Target, a bacterial cyclophilin-like domain-containing protein: MNEYIQIKNQDKIVIYKLNHSQAARDLIALLPLNQEVENYAHNEKITYLPKKIKTQKTPLASGGITTLAYFEPWHNLVFYYDDFGPYPGLYELGQLVKGQENIKKLSGMIEISEYHEETSIEI

Starting binder, a nanobody (VHH): QVQLQESGGGLVQAGGSLRLSCAVSGSISSLKAVGWYRQAPGKQREFVASIFSNGYILYRDSVKGRFTISRDNAKNTVYLQMNSLKPEDTAVYYCNAPYPGGSIFNEEDLYWGQGTQVTVSS

The two are predicted to dock like this:
Amino acid sequence: MNEYIQIKNQDKIVIYKLNHSQAARDLIALLPLNQEVENYAHNEKITYLPKKIKTQKTPLASGGITTLAYFEPWHNLVFYYDDFGPYPGLYELGQLVKGQENIKKLSGMIEISEYHEETSIEI
Amino acid sequence: QVQLQESGGGLVQAGGSLRLSCAVSGSISSLKAVGWYRQAPGKQREFVASIFSNGYILYRDSVKGRFTISRDNAKNTVYLQMNSLKPEDTAVYYCNAPYPGGSIFNEEDLYWGQGTQVTVSS
């Protein structure tokens, strides 16, 4: 049962635990992805998905400083690193597990992939 | 800098219609979104509708099917057509748009107009 994704940017790692929403399952089906990450505002890193994902049965995001979200109007993932408010079309996909210090530092190309918590081996 | 000016409010009987306009100084095409919020006396400001630069549209559930948001890029204007108005639609209606680099999800990151009063009598 894979409920986790990893964001890798050079040597920086961020891990999220996904919720059980339709949008979270659709995201996993697109992985792996290699995407450019961008700044948006002063609290977000964003990356645009190659196609929209379904948001039926997906909760609206309602705040938090490390939420993983999806904004339906722009078809992008949002990696929050500071607080935000609710907005129609902004859906929660999951919450941070590891790498909070790395979110704000994401830049350039990121790799998004399924994360399997079998072993963690530092090389 | 962006400036926003609402117009088209007024007094209307329940079941009637009004069309609000939001005139945008500068190029509306550079804005990622233009939205409408409303505030009734003693209540918090609440989302009504938004139109995005890519044409995507969001509505508050209670106005779906009654209100229509649209944009005319040549006139730098966003419209809110309000049909089948109810007394609970009575409020000051504001348009807004994000600052450059601001978040549409944070009200402090938005330019706001001065507002236009809509009053729906029974």

The site spans target strands carrying Tyr40, Glu44 and Phe71 and loops carrying Glu72, Pro73, Trp74, Tyr87 and Pro88. The binder covers it mainly with CDR2 and CDR3, while its Lys32 (CDR1) and Phe47 (framework) rest on target Trp74 and Pro88, respectively. Numbering is sequential along each chain, not an antibody scheme.

Every structure and outcome here is a computed prediction, not a measurement. Each mutant is built on, and compared with, the best binder design so far, the incumbent.

With p.Tyr56Phe/p.Gly101Arg introduced, predicted affinity falls. Binder Tyr56, in CDR2, hydrogen-bonds to target Glu72, and phenylalanine lacks its hydroxyl. In CDR3, a long cation replaces a glycine that only grazes target Ala41. The mutant has no reliable pose, and either substitution could be responsible.

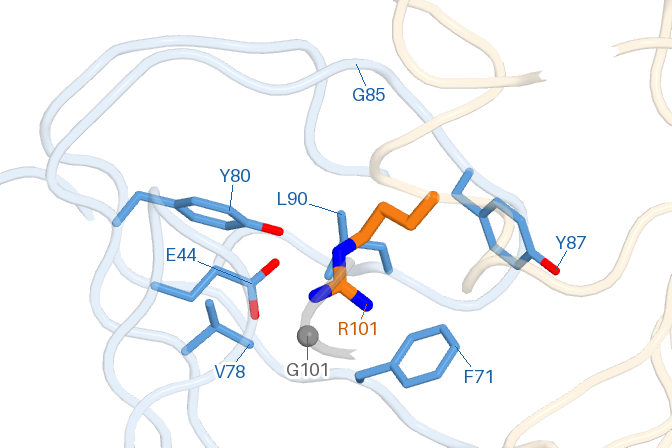
Substitution p.Gly101Arg is laid onto the earlier pose, with the old residue gray, the new one orange and target residues, including Glu44, Phe71 and Tyr87, blue. Throughout, dashed lines are the polar contacts of just the one model drawn; the description keeps to bonds found in a majority of the models.

If p.Gly102Ala goes ahead, the incumbent is expected to remain the better binder. The CDR3 backbone here hydrogen-bonds to target Tyr40 with either residue, so the contacts do not explain the loss.

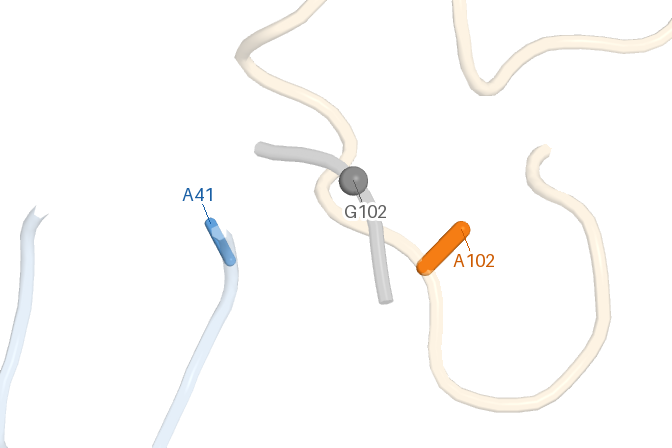
Substitution p.Gly102Ala is shown beside target Ala41.

Against the incumbent, p.Gly102Ala/p.Ser103Pro is predicted to give a poorer binder. Proline restricts the CDR3 backbone where serine lightly brushes target Tyr40 and Ala41. No dependable pose emerges, and since the alanine is unfavorable alone, the proline's share is unclear.

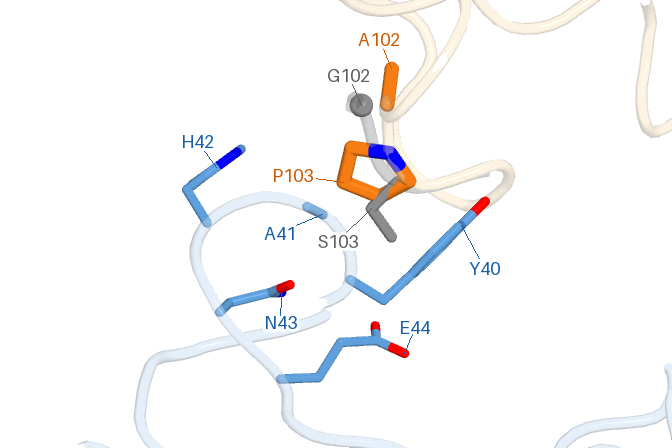
Substitutions p.Gly102Ala/p.Ser103Pro are shown with target Tyr40 through Glu44.

With p.Tyr56Arg/p.Leu58Thr introduced, computed affinity falls sharply. In CDR2, the tyrosine lies against target Glu72 and Pro73, and the leucine against target Pro73, Tyr87 and Pro88. Arginine could in principle pair with the glutamate, but the mutant cannot be placed with confidence, perhaps because both substitutions give up nonpolar packing.

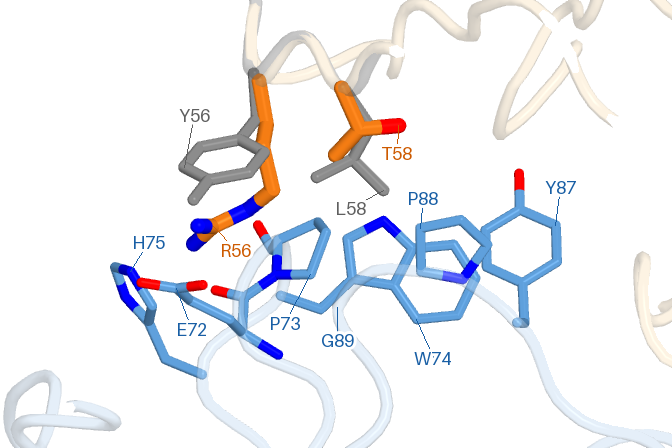
Substitutions p.Tyr56Arg/p.Leu58Thr are laid onto the earlier pose near target Glu72, Pro73, Tyr87 and Pro88.

If p.Phe52Met/p.Tyr56Met goes ahead, the incumbent is expected to be much the better binder. Binder Phe52, in CDR2, nestles among target Phe71, Pro73, Trp74 and Tyr87. Methionines keep the hydrophobicity but supply neither flat rings nor the tyrosine's hydroxyl. Shape may therefore matter, though the pose is uncertain and the two effects are inseparable.

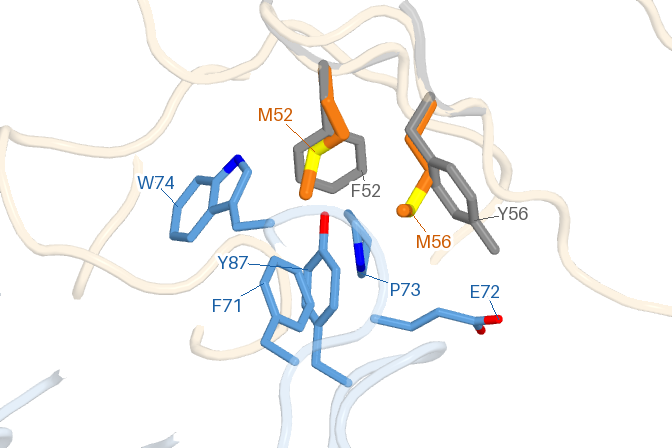
Substitutions p.Phe52Met/p.Tyr56Met are laid onto the earlier pose beside target Phe71 through Trp74 and Tyr87.

Against the incumbent, p.Ile104Pro/p.Asn106Asp is predicted to give a far poorer binder. In CDR3, Ile104 contacts target Phe71, Trp74 and Tyr87, and its backbone hydrogen-bonds to target Tyr40, whereas binder Asn106 has no lasting partner. Proline, shorter and lacking a backbone NH, is the likelier cause, but it is not tested alone and the binding mode is unresolved.

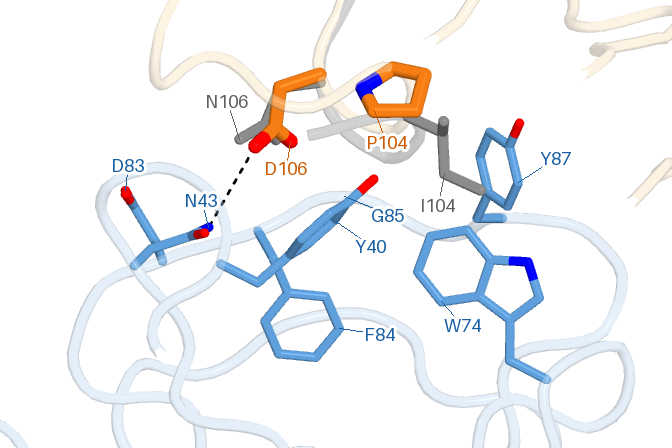
Substitutions p.Ile104Pro/p.Asn106Asp appear with target residues including Tyr40, Trp74 and Tyr87.

With p.Phe52Ile/p.Gly101Phe introduced, modelled affinity drops steeply. A branched aliphatic side chain replaces the CDR2 ring facing the target's aromatic cluster, and CDR3 gains bulk near target Ala41. Lost packing and crowding are both plausible, with no trustworthy pose to distinguish them.

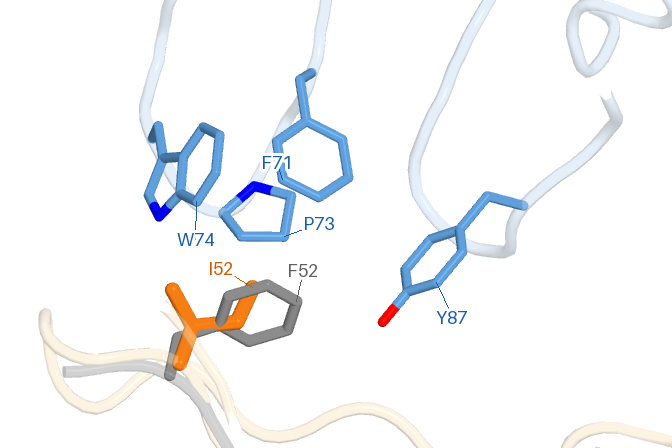
Substitution p.Phe52Ile is laid onto the earlier pose among target Phe71, Pro73, Trp74 and Tyr87.

If p.Ser50Leu/p.Ser103Pro goes ahead, the incumbent is expected to be outperformed. In CDR2, position 50 trades a hydrogen bond to target Tyr87 for packing against that ring and neighboring Pro88. Binder Pro103 settles onto target Tyr40 and Ala41, which serine only brushes. The added nonpolar contact seems to outweigh binder Phe52 losing target Trp74 and binder Leu58 losing target Tyr87. Neither substitution is tested alone, and both carry forward.

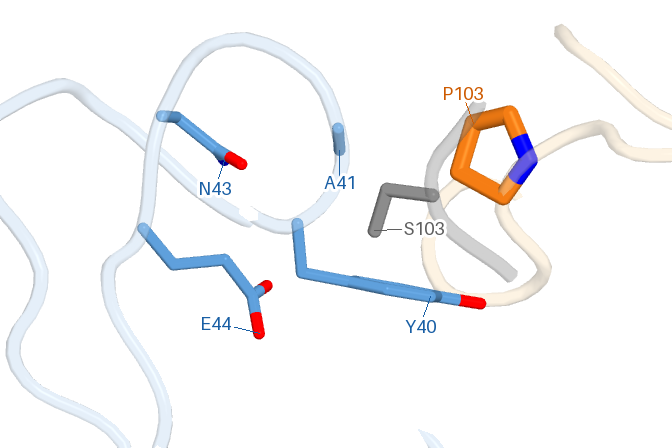
Substitution p.Ser103Pro is shown with target Tyr40, Ala41, Asn43 and Glu44.

Against the new incumbent, p.Leu50Arg/p.Phe105His is predicted to bind far more weakly. Arginine brings charge to where leucine meets target Tyr87 and Pro88. Histidine puts a smaller, more polar ring where CDR3 meets target Tyr40, Glu44, Phe71 and Tyr87. Either could disrupt largely nonpolar packing, and no clear pose results.

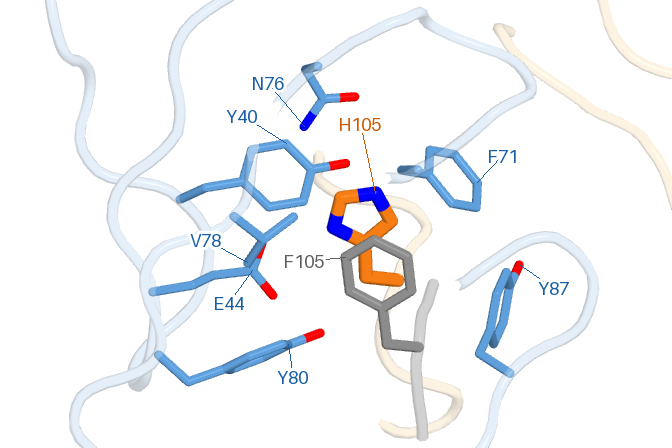
Substitution p.Phe105His appears with target residues including Tyr40, Glu44, Phe71 and Tyr87.

With p.Phe52Leu introduced, predicted affinity falls sharply. The incumbent's ring lies against target Phe71, Pro73 and Tyr87, while the mutant has no settled placement. This single substitution suggests that hydrophobicity is insufficient without the aromatic ring, consistent with the methionine and isoleucine mutants.

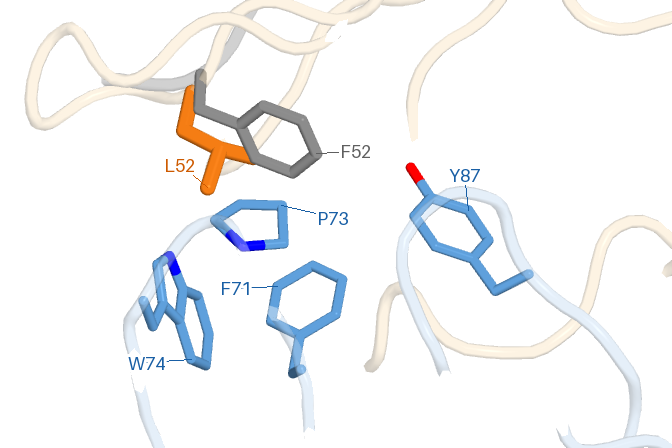
Substitution p.Phe52Leu is shown among target Phe71, Pro73, Trp74 and Tyr87.

If p.Phe52Leu/p.Leu58Val goes ahead, the incumbent is expected to remain the better binder by far. Valine shortens the side chain reaching target Pro73 and Pro88, and the pose is again unreliable. Losing the ring at binder position 52 could account for the result by itself.

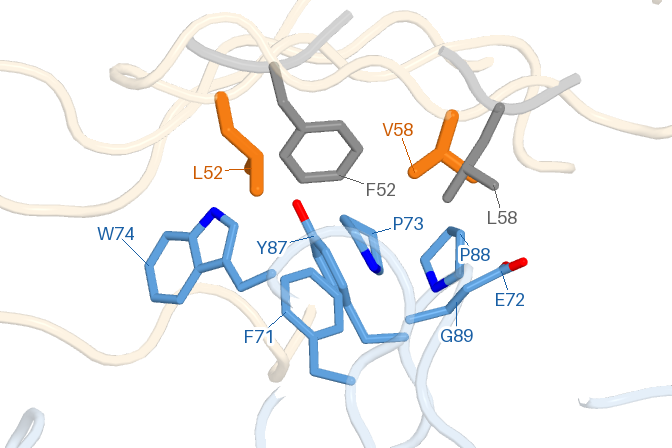
Substitutions p.Phe52Leu/p.Leu58Val appear with target residues including Phe71, Pro73, Tyr87 and Pro88.

Against the incumbent, p.Ile104Trp is predicted to give a better binder. Tryptophan keeps isoleucine's contacts with target Phe71, Trp74 and Tyr87 and adds packing against target Tyr40, while binder Pro103 gains target His42. The broad indole probably fills this aromatic patch more completely. The substitution carries forward.

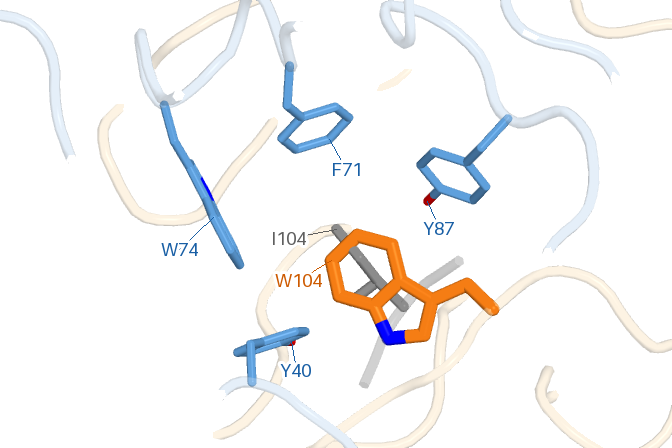
Substitution p.Ile104Trp is shown among target Tyr40, Phe71, Trp74 and Tyr87.

With p.Leu58Asp introduced, computed affinity drops steeply. The incumbent's leucine rests on target Pro88, and the mutant finds no convincing pose. A carboxylate is costly to strip of water and gets little back from a proline ring, which may explain the loss.

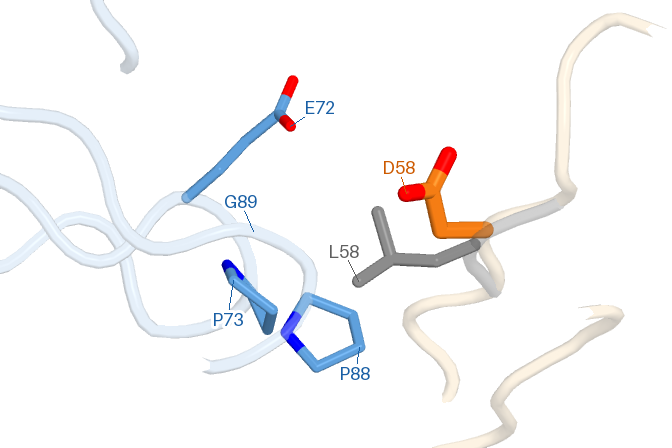
Substitution p.Leu58Asp is laid onto the earlier pose near target Glu72, Pro73, Pro88 and Gly89.

If p.Gly102Ile/p.Pro103His goes ahead, the incumbent is expected to stay the better binder. Glycine by now only grazes target Tyr40 and Ala41, and isoleucine grazes just the tyrosine. Histidine exchanges proline's packing against target Ala41 and His42 for a hydrogen bond to target Glu44 and contact with target Tyr87. These new interactions apparently do not repay the changes to the loop.

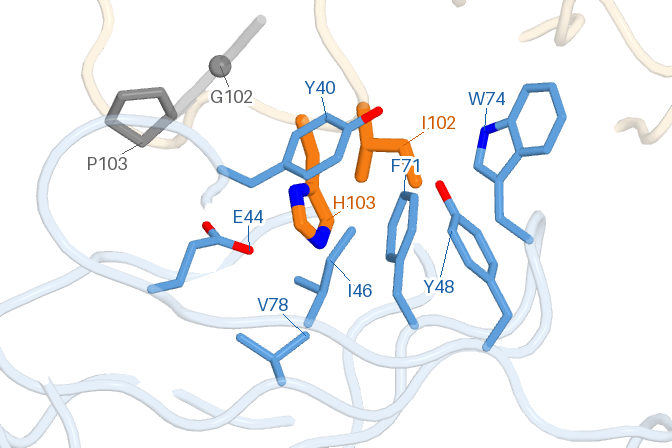
Substitutions p.Gly102Ile/p.Pro103His appear near target Tyr40, Glu44, Phe71 and Trp74, with the old binder laid onto the new pose.

Against the incumbent, p.Glu108Lys is predicted to leave binding about unchanged. Neither side chain at this CDR3 position holds a steady target contact, probably why reversing the charge matters little. The substitution is not kept.

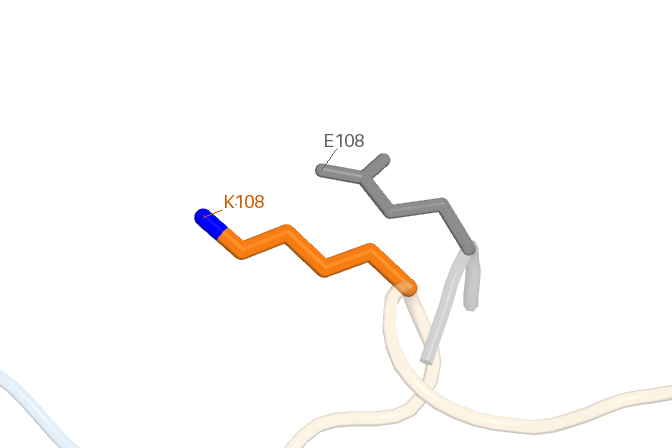
Substitution p.Glu108Lys is shown with no target residue near enough to draw.

With p.Leu50Phe/p.Asn54Arg introduced, modelled affinity falls sharply. Phenylalanine may be too bulky where leucine fits against target Tyr87 and Pro88. Also in CDR2, arginine may forfeit asparagine's hydrogen bond to the backbone of target Pro73. The pose is uncertain, and neither cause is isolated.

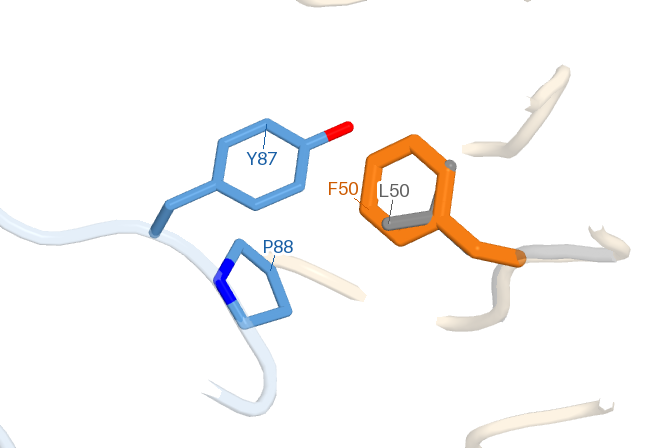
Substitution p.Leu50Phe is laid onto the earlier pose beside target Tyr87 and Pro88.

If p.Gly102Ala/p.Leu110Tyr goes ahead, the incumbent is expected to be surpassed as a binder. Alanine restores the backbone hydrogen bond to target Tyr40, which binder Lys32 now also leans against. Further along CDR3, tyrosine just reaches target Tyr87, where leucine has no steady contact. Because the alanine alone is unfavorable in the starting design, the gain may reflect the tyrosine, the altered surroundings or their combination. Both substitutions are kept.

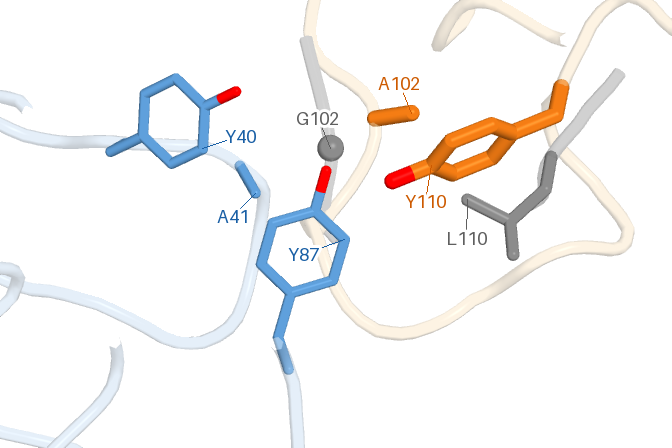
Substitutions p.Gly102Ala/p.Leu110Tyr are shown with target Tyr40, Ala41 and Tyr87.

The best design overall carries p.Ser50Leu/p.Gly102Ala/p.Ser103Pro/p.Ile104Trp/p.Leu110Tyr and is predicted to bind far better than the start, with a confidently modelled interface: QVQLQESGGGLVQAGGSLRLSCAVSGSISSLKAVGWYRQAPGKQREFVALIFSNGYILYRDSVKGRFTISRDNAKNTVYLQMNSLKPEDTAVYYCNAPYPGAPWFNEEDYYWGQGTQVTVSS

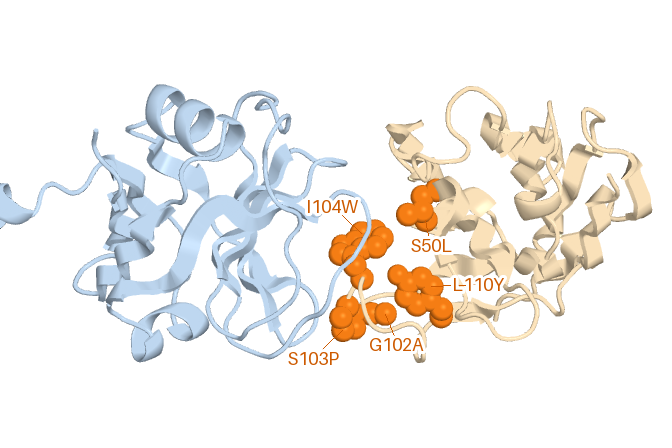
The final complex shows the target in pale blue, the binder in pale orange and the side chains that differ from the start as orange spheres.

The predictions favor a binder that meets this target's rings with rings of its own. Binder Phe52 and Trp104 share target Phe71, Trp74 and Tyr87, and the tryptophan extends to target Tyr40. Around target Pro88, they favor nonpolar side chains, with leucines at binder positions 50 and 58 alongside framework Phe47.

In CDR3, the favored combination has a small Ala102 whose backbone bonds to target Tyr40, plus binder Pro103 against target Ala41 and His42, though these two appear in gains only alongside other substitutions. Binder Phe105 ends up against target Phe84 and Gly85, away from its original partners. Hydrogen bonds run from binder Lys32, Asn54 and Tyr56 to target Tyr40, the Pro73 backbone and Glu72, respectively, although their individual worth is untested.

The predictions most clearly disfavor an aliphatic residue at binder position 52 and aspartate at 58. On the weaker evidence of paired substitutions, they also discourage arginine or phenylalanine at 50, large residues at 101, proline at 104, and replacing binder Asn54, Tyr56 or Phe105.